# Designing a nanobody against nucleoid-associated protein KY440_08315

The target is nucleoid-associated protein KY440_08315 from Actinomycetota.

Target sequence: MQQLMKQAQKMQQQLAQAQEQLAATEVSGTAGGGLVTATVTGSGEVLAVKIDPKAVDPDDVESLEDLVVAAIRDAASNAQELQQTTMGPLAGGLGGLGLPGM

Starting nanobody, numbered sequentially along the chain: DVQLVESGGGLVHPGGSLRLSCAASGRTASLLVMGWFRQAPGKDREFVAAIRLDDGSTYYADSVQGRFTISRDNDKNSVYLQMNSLKPEDTAVYYCAAAVHTYDLFGPEFYKYWGRGTQVTVSS

A model of the two together, with the target as the first chain:
């Protein structure tokens, strides 16, 4: 029995399961002390932005735009950290075995 | 940018009760989960309990199920751990932890923010 190939197949299954779970996971980020909150998936897809009405000034739309970008970037950074925590050991394990693209 | 402060630890006899509190401050709007871990001397940090801040769902380690209750204060970003029927095996430093995602509530590596811990000692 090819123990190395069986081990690689199991790790590839674990990677796929982690990817599916990340896509179903919510990850949040915030800017302006909570004035804007963004929600993304663990895979980085933007799901929602919530804006506190106190952040809205019709005469200064640029500040709100900046807060929205910052909140989304914060959520994306948190999703990237989660991806590394879940996927990093699995990817490193496959790389340690020397198997291509598994 | 998020600080977690535990309180309520102490010395108690077996069968007694303690209530731990954890207050979150700073950029708390992004927190989705808060929970408790504990570490006994010479052992790994282990999961105790967690609560999802969005829907109030609670989760417990098997060793504390039915004896411990996690709850939250909706207005203050505070969580509590009511510990009843305490045993010597519950002796540990208890840490408050918080996460910005809902992926895995049981592994300490999935929590971004940690308190300094509070000592709980159960001794006859």
């Amino acid at each position: 029995m090819q123990q190395l190939m069986k081990q690689a197949q199991k790790m590839q299954q674990q990677l796929a399961q982690a990817q599916e779970q990340l896509a179903a996971t919510e990850v949040s980020g915030t800017a302006g002390g909570g004035l804007v909150t963004a929600t993304v998936t663990g895979s980085g897809e933007v799901l929602a932005v919530k804006i506190d009405p106190k952040a809205v000034d019709p005469d200064d739309v640029e500040s709100l735009e900046d807060l929205v970008v910052a909140a989304i970037r914060d959520a994306a950074s948190n999703a990237q950290e989660l991806q590394q925590t879940t996927m990093g050991p699995l990817a490193g394990g496959l790389g340690g075995l020397g198997l291509p693209g598994m | 940018d998020v600080q977690l402060v535990e309180s309520g630890g102490g010395l108690v006899h077996p069968g007694g009760s303690l209530r731990l509190s954890c207050a979150a401050s700073g950029r708390t709007a992004s927190l989705l989960v808060m929970g408790w871990f504990r570490q006994a001397p010479g052992k790994d940090r282990e999961f105790v309990a967690a609560i999802r801040l969005d829907d109030g769902s609670t989760y417990y380690a098997d060793s504390v199920q039915g004896r411990f209750t996690i709850s939250r204060d909706n207005d203050k970003n505070s969580v509590y751990l009511q510990m009843n029927s305490l045993k010597p095996e519950d002796t540990a430093v208890y840490y408050c932890a918080a996460a910005v995602h809902t992926y895995d509530l049981f592994g300490p590596e999935f929590y971004k923010y940690w308190g300094r811990g509070t000592q709980v000692t159960v001794s006859s």

Every structure and every effect on binding described here is a computational prediction, not a measurement.

## CDR1 and the target's strand

Step 1. Which binds more strongly, S30F or the starting design?

Result: The starting design is predicted to be stronger and remains the current lead. In CDR1, the binder's Ser30 forms a backbone hydrogen bond to the target's Ser28 and rests against Gly29 and Thr30. Phenylalanine keeps all this and adds contact with Ser28, so the contacts do not explain the loss.

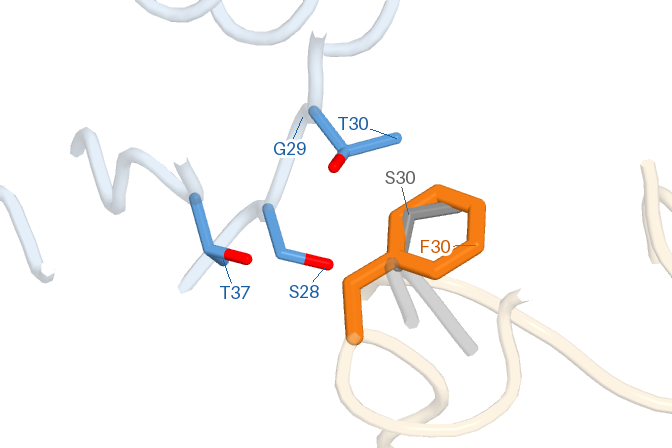
S30F near the target's Ser28, Gly29 and Thr30, with the old side chain gray, the new one orange and target residues blue. Each close-up shows one of several predicted models, with close polar atoms joined by dashes; the text goes by what most predictions agree on, which may be fewer bonds.

Step 2. Is binding gained or reduced with R27L?

Result: Neither; predicted binding is about the same, and the lead stays. Arg27 in CDR1 makes a salt bridge with the target's Asp74 and a hydrogen bond to the Thr30 backbone. Leucine trades both for contact with Gly33. The salt bridge may be worth little, as is common when water competes for the charges.

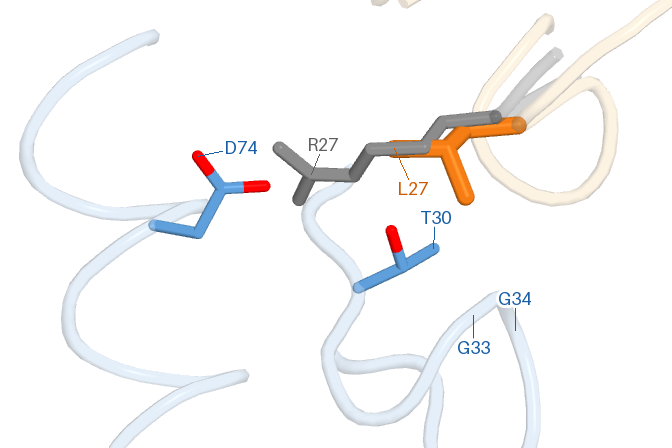
R27L with the target's Thr30, Gly33 and Asp74.

## CDR3 and CDR2 along the helices and strands

Step 3. Is there any benefit from Y103Q?

Result: None. It is a predicted liability and is dropped. Tyr103 in CDR3 lies against the target's Gln21, Leu22, Thr25, Leu82 and Thr86. Glutamine hydrogen-bonds to Thr25 and Thr86 but loses Leu22, while the binder's Phe110 loses Thr86. The new polar bonds apparently cannot replace a broad ring over a partly hydrophobic patch.

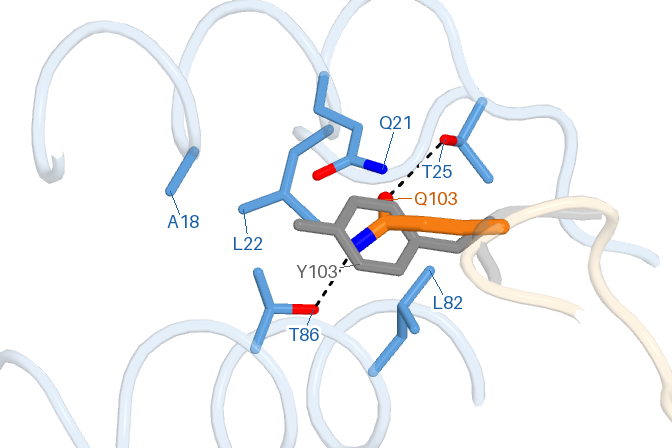
Y103Q among the target's Gln21, Leu22, Thr25, Leu82 and Thr86.

Step 4. How does D54R rank against the current lead?

Result: The variant appears stronger in the prediction and becomes the current lead. Asp54 in CDR2 sits close to the target's Glu26, negative charge beside negative charge. Arginine forms a salt bridge with Glu26 and a hydrogen bond to Thr39. Turning repulsion into attraction probably explains the gain, which comes even though the binder's Lys112 loses its hydrogen bond to the target's Asn78.

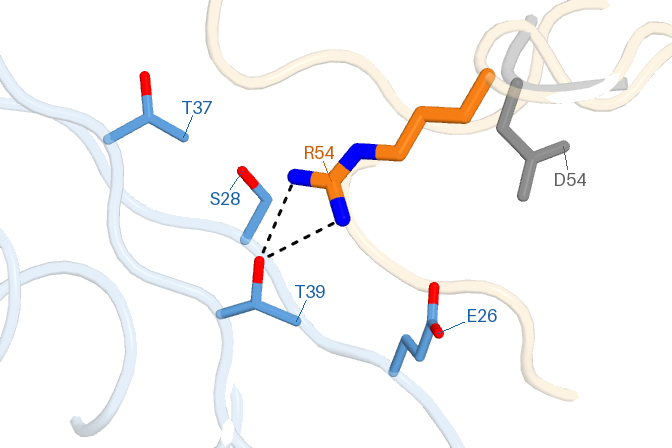
D54R beside the target's Glu26 and Thr39.

Step 5. Does F110K raise or lower binding?

Result: Predicted binding falls, so Phe110 stays. This CDR3 ring covers Leu82, Thr85 and Thr86 on a target helix, whereas lysine touches only Leu82. The binder's Lys112 also loses the salt bridge it makes to the target's Glu81 in the current lead. A flexible, charged chain seems a poor cover for this surface.

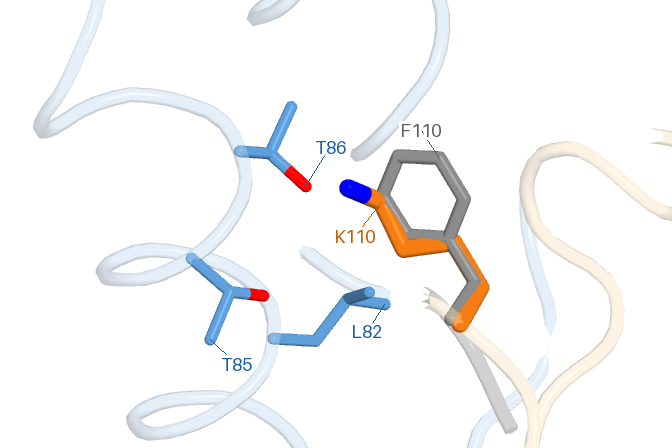
F110K against the target's Leu82, Thr85 and Thr86.

Step 6. Does Y103L bring any benefit?

Result: None. It is a large predicted liability, and the lead is unchanged. Leucine keeps the target's Gln21, Thr25, Leu82 and Thr86 within reach but loses Leu22, and the binder's Lys112 regains its bond to Asn78. Shorter reach may matter in this design, though so modest a change in contacts hardly explains the size of the drop.

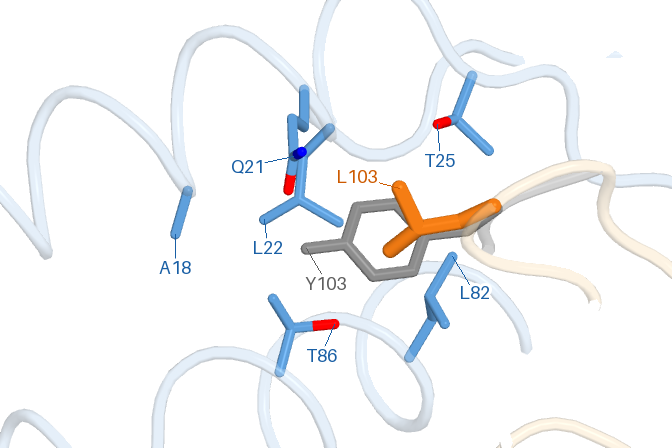
Y103L among the target's Gln21, Leu22, Thr25, Leu82 and Thr86.

Step 7. Which is stronger, V100D+Y103Q or the current lead?

Result: The current lead is predicted to bind far more strongly, and both mutations are discarded. Val100 in CDR3 pairs its backbone with that of the target's Ser28 and leans on Asn78. Aspartate keeps the pairing but loses Asn78, while Gln103 holds only Leu82 and a hydrogen bond to Thr86.

The whole binder shifts, making some new contacts while its Arg54 loses the bond to Thr39 and its His101 leaves Leu82. Y103Q was already unfavorable in the starting design, and V100D is not tested alone, so the blame cannot be divided.

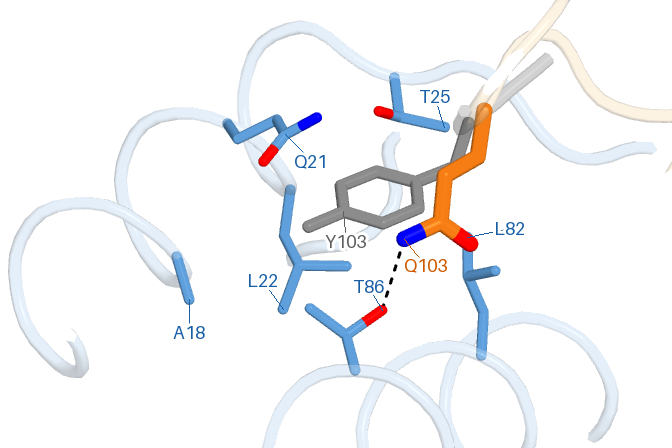
Y103Q, from V100D+Y103Q, with the target's Gln21, Leu22, Leu82 and Thr86.

## CDR1 and the flanks of CDR3

Step 8. Is binding gained or reduced with L32V?

Result: It is sharply reduced in the prediction, so Leu32 stays. This CDR1 leucine lies along the target's strand at Glu26, Val27 and Ser28. Valine, one carbon shorter, only grazes Ser28, and the binder's Arg54 loses its hydrogen bond to Thr39. The position seems to need enough length to reach the strand.

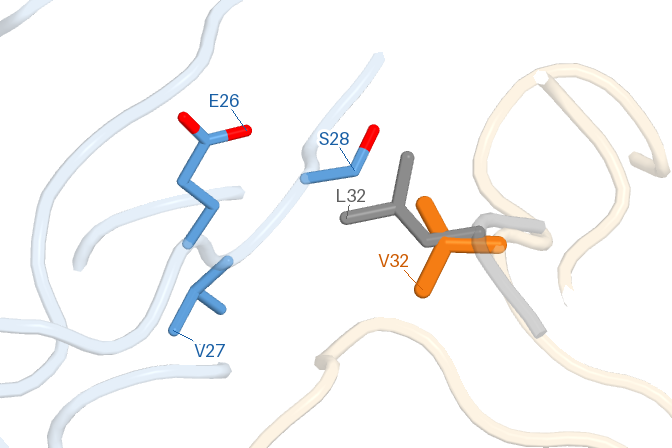
L32V beside the target's Glu26, Val27 and Ser28.

Step 9. Is anything gained from Y111F?

Result: Yes, there is a predicted benefit, and the variant becomes the current lead. The mutation removes a hydroxyl from a CDR3 ring that has no lasting contact with the target before or after. The binder's Lys112 even loses its salt bridge to Glu81. The contacts do not account for the gain, though an effect on loop shape is possible.

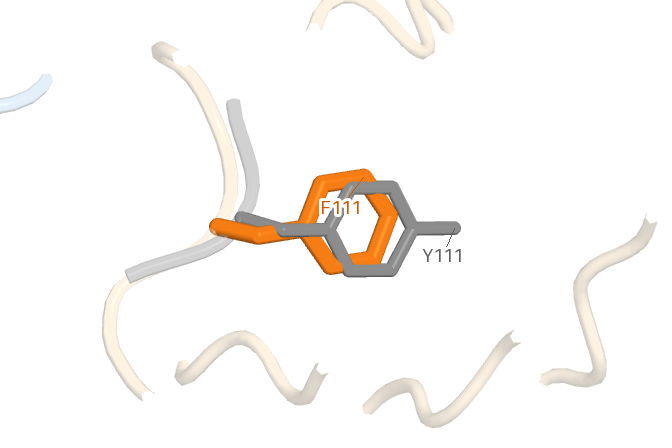
Y111F, with no target residue close enough to be drawn.

Step 10. How does S30G+A99R compare with the current lead?

Result: The variant is predicted to be stronger, and both mutations are carried forward. Gly30 in CDR1 keeps the backbone hydrogen bond to the target's Ser28, which needs no side chain. Position 99 in CDR3 makes no steady contact with the target as either alanine or arginine, but neighboring Val100 gains another backbone hydrogen bond to Ser28. The loop may sit better along the strand, although neither mutation can be credited alone.

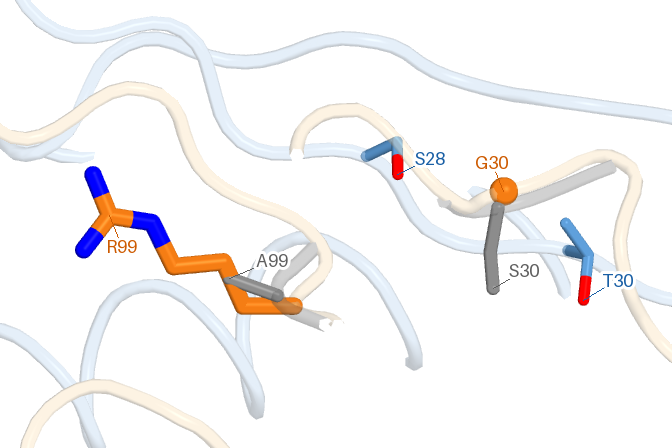
S30G+A99R with the target's Ser28 and Thr30.

## The middle of CDR3 and the patch around Leu82

Step 11. On this lead, is binding gained or reduced with Y103L?

Result: Neither; predicted binding is about unchanged, and Tyr103 is retained. Tyrosine here also hydrogen-bonds to the target's Gln21. Leucine gives up that bond along with Leu22 and Thr86, and the binder's Val100 loses its added bond to Ser28.

The same mutation was very costly in step 6, and the contacts do not explain the difference. The mutations adopted since may make the design less dependent on the ring, so an outcome on one lead need not carry over to another.

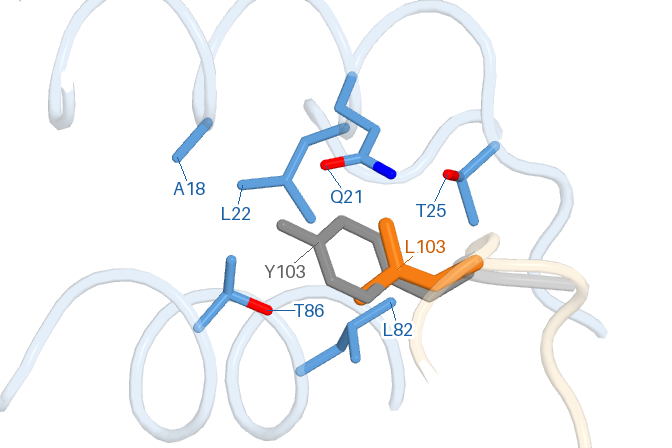
Y103L near the target's Gln21, Leu22, Thr25, Leu82 and Thr86.

Step 12. Is there any benefit from H101V?

Result: None. It is a predicted liability and is set aside. His101 in CDR3 touches both Val27 on the target's strand and Leu82 on its helix. Valine does too, but the binder's Val100 loses its added bond to Ser28 and Tyr103 loses Leu22. Histidine may help position its neighbors in a way the smaller, branched side chain cannot.

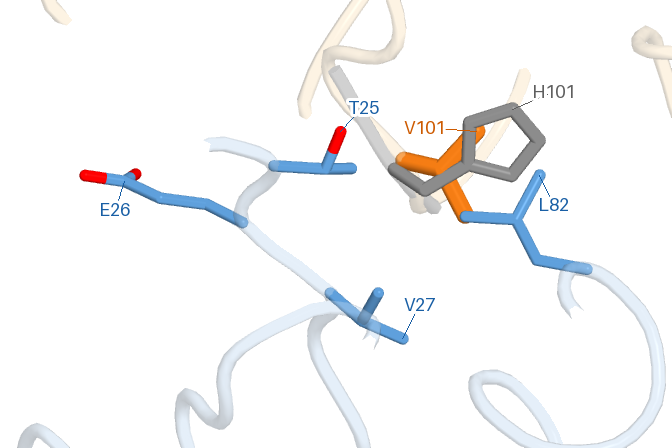
H101V with the target's Val27 and Leu82.

Step 13. Which binds more strongly, Y103F or the current lead?

Result: Neither; they look equivalent in the prediction, and the lead stays. Phenylalanine covers the same target residues as tyrosine, including Leu22. It cannot hydrogen-bond to Gln21, and the binder's Phe110 slips off Thr86. The tyrosine hydroxyl therefore seems dispensable.

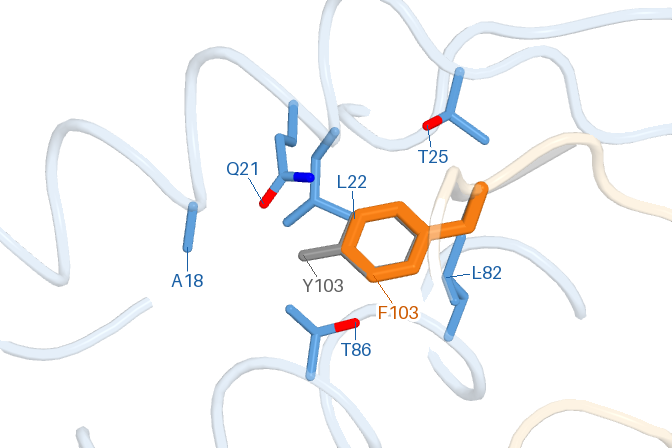
Y103F among the target's Gln21, Leu22, Thr25, Leu82 and Thr86.

## Loop contacts across the strands and helices

Step 14. Does L32R+Y103I strengthen or weaken binding?

Result: Neither, according to the prediction, and the pair is not adopted. Arg32 loses the target's Glu26 and Val27 but still reaches Ser28 and adds a hydrogen bond to Thr39. Ile103 touches Gln21, Leu82 and Thr86, giving up Leu22, Thr25 and the bond to Gln21, while the binder's Leu105 moves against Gln21. Arginine's tolerance fits a need for length at position 32, but the two mutations could be offsetting each other.

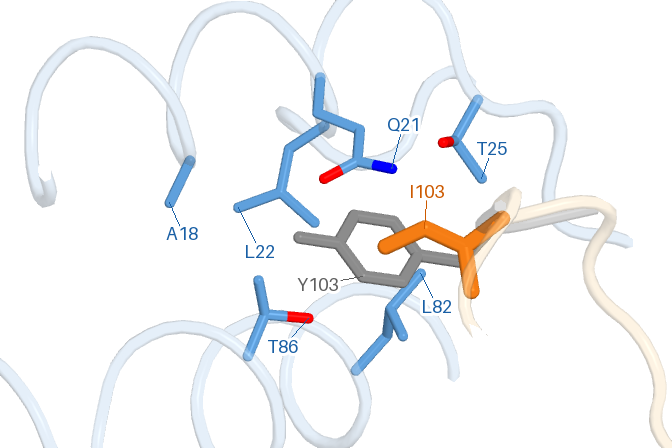
Y103I, from L32R+Y103I, with the target's Gln21, Leu82 and Thr86.

Step 15. Does R27Q offer any benefit?

Result: No benefit and no harm are predicted, so Arg27 stays. Glutamine gives up the salt bridge to the target's Asp74 and the hydrogen bond to Thr30, and merely brushes Thr30 and Gly33. As with leucine in step 2, losing these polar contacts appears to cost little.

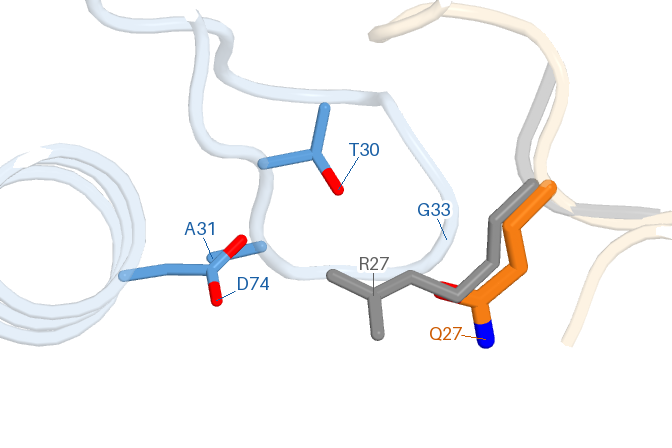
R27Q near the target's Thr30, Gly33 and Asp74.

Step 16. How does F110Y rank against the current lead?

Result: They are predicted to be about equal, and Phe110 is kept. Tyrosine stays against the target's Leu82 and Thr85 but loses Thr86, and its hydroxyl finds no partner on the target. Set beside the loss with lysine, this suggests that either aromatic ring serves here.

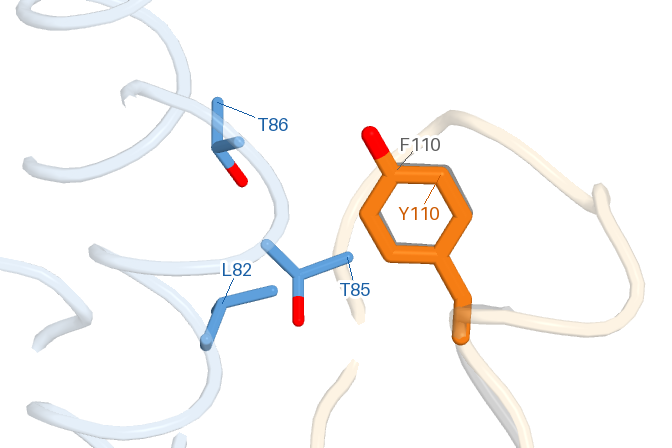
F110Y against the target's Leu82, Thr85 and Thr86.

Step 17. Is binding gained or reduced with R27L+Y103E?

Result: Predicted binding is reduced, and neither mutation is kept. Leu27 again swaps arginine's polar contacts for the target's Gly33. Glu103 hydrogen-bonds to Thr25 and touches Leu82 but abandons Gln21, Leu22 and Thr86, and the binder's Val100 loses its added bond to Ser28. Since R27L was neutral on an earlier lead, a charge on this partly hydrophobic patch is the likelier cause, though Y103E is not tested alone.

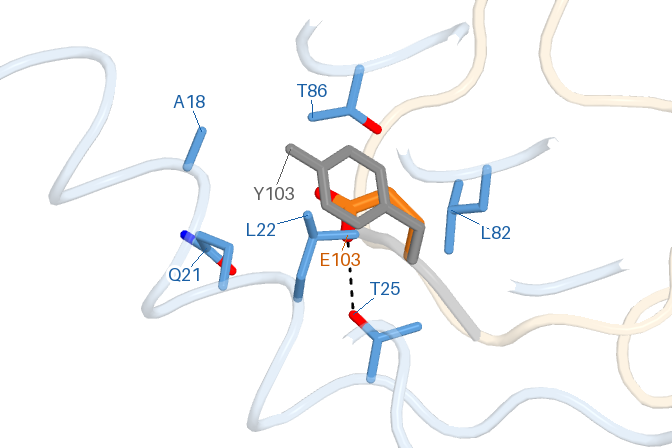
Y103E, from R27L+Y103E, with the target's Gln21, Leu22, Thr25, Leu82 and Thr86.

## The complete interface

The best design is the lead from step 10, which carries S30G+D54R+A99R+Y111F. It is predicted to bind far better than the starting design, and its interface is modelled with confidence.

Final sequence: DVQLVESGGGLVHPGGSLRLSCAASGRTAGLLVMGWFRQAPGKDREFVAAIRLRDGSTYYADSVQGRFTISRDNDKNSVYLQMNSLKPEDTAVYYCAARVHTYDLFGPEFFKYWGRGTQVTVSS

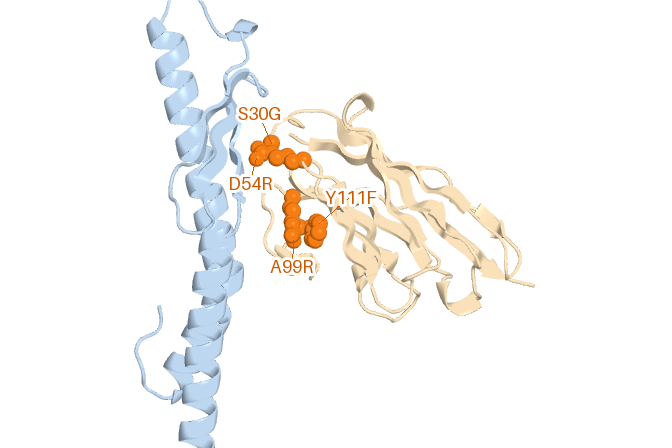
The final complex, with the target pale blue, the binder pale orange and side chains that differ from the start as orange spheres.

What does this target want from a binder? Along its strand, the predictions favor backbone pairing, with the binder's Val100 opposite Ser28 and Thr102 opposite Glu26. They favor a positive side chain at binder position 54 to meet Glu26, and one at 32 long enough to reach the strand, with leucine the best supported.

On the helices, the predictions favor nonpolar cover around the target's Leu82. That means an aromatic ring at binder positions 103 and 110, with His101 spanning strand and helix. Leucine at 103 is tolerated on one lead but very costly on another. Phe111 and the Gly30 and Arg99 pair are favored for reasons that remain uncertain, while position 27 accepts varied side chains.

The predictions argue against a negative charge beside the target's Glu26, against valine at binder positions 32 or 101, and against phenylalanine at 30. They also disfavor replacing the rings at 103 and 110 with flexible polar or charged chains, even when those make new hydrogen bonds.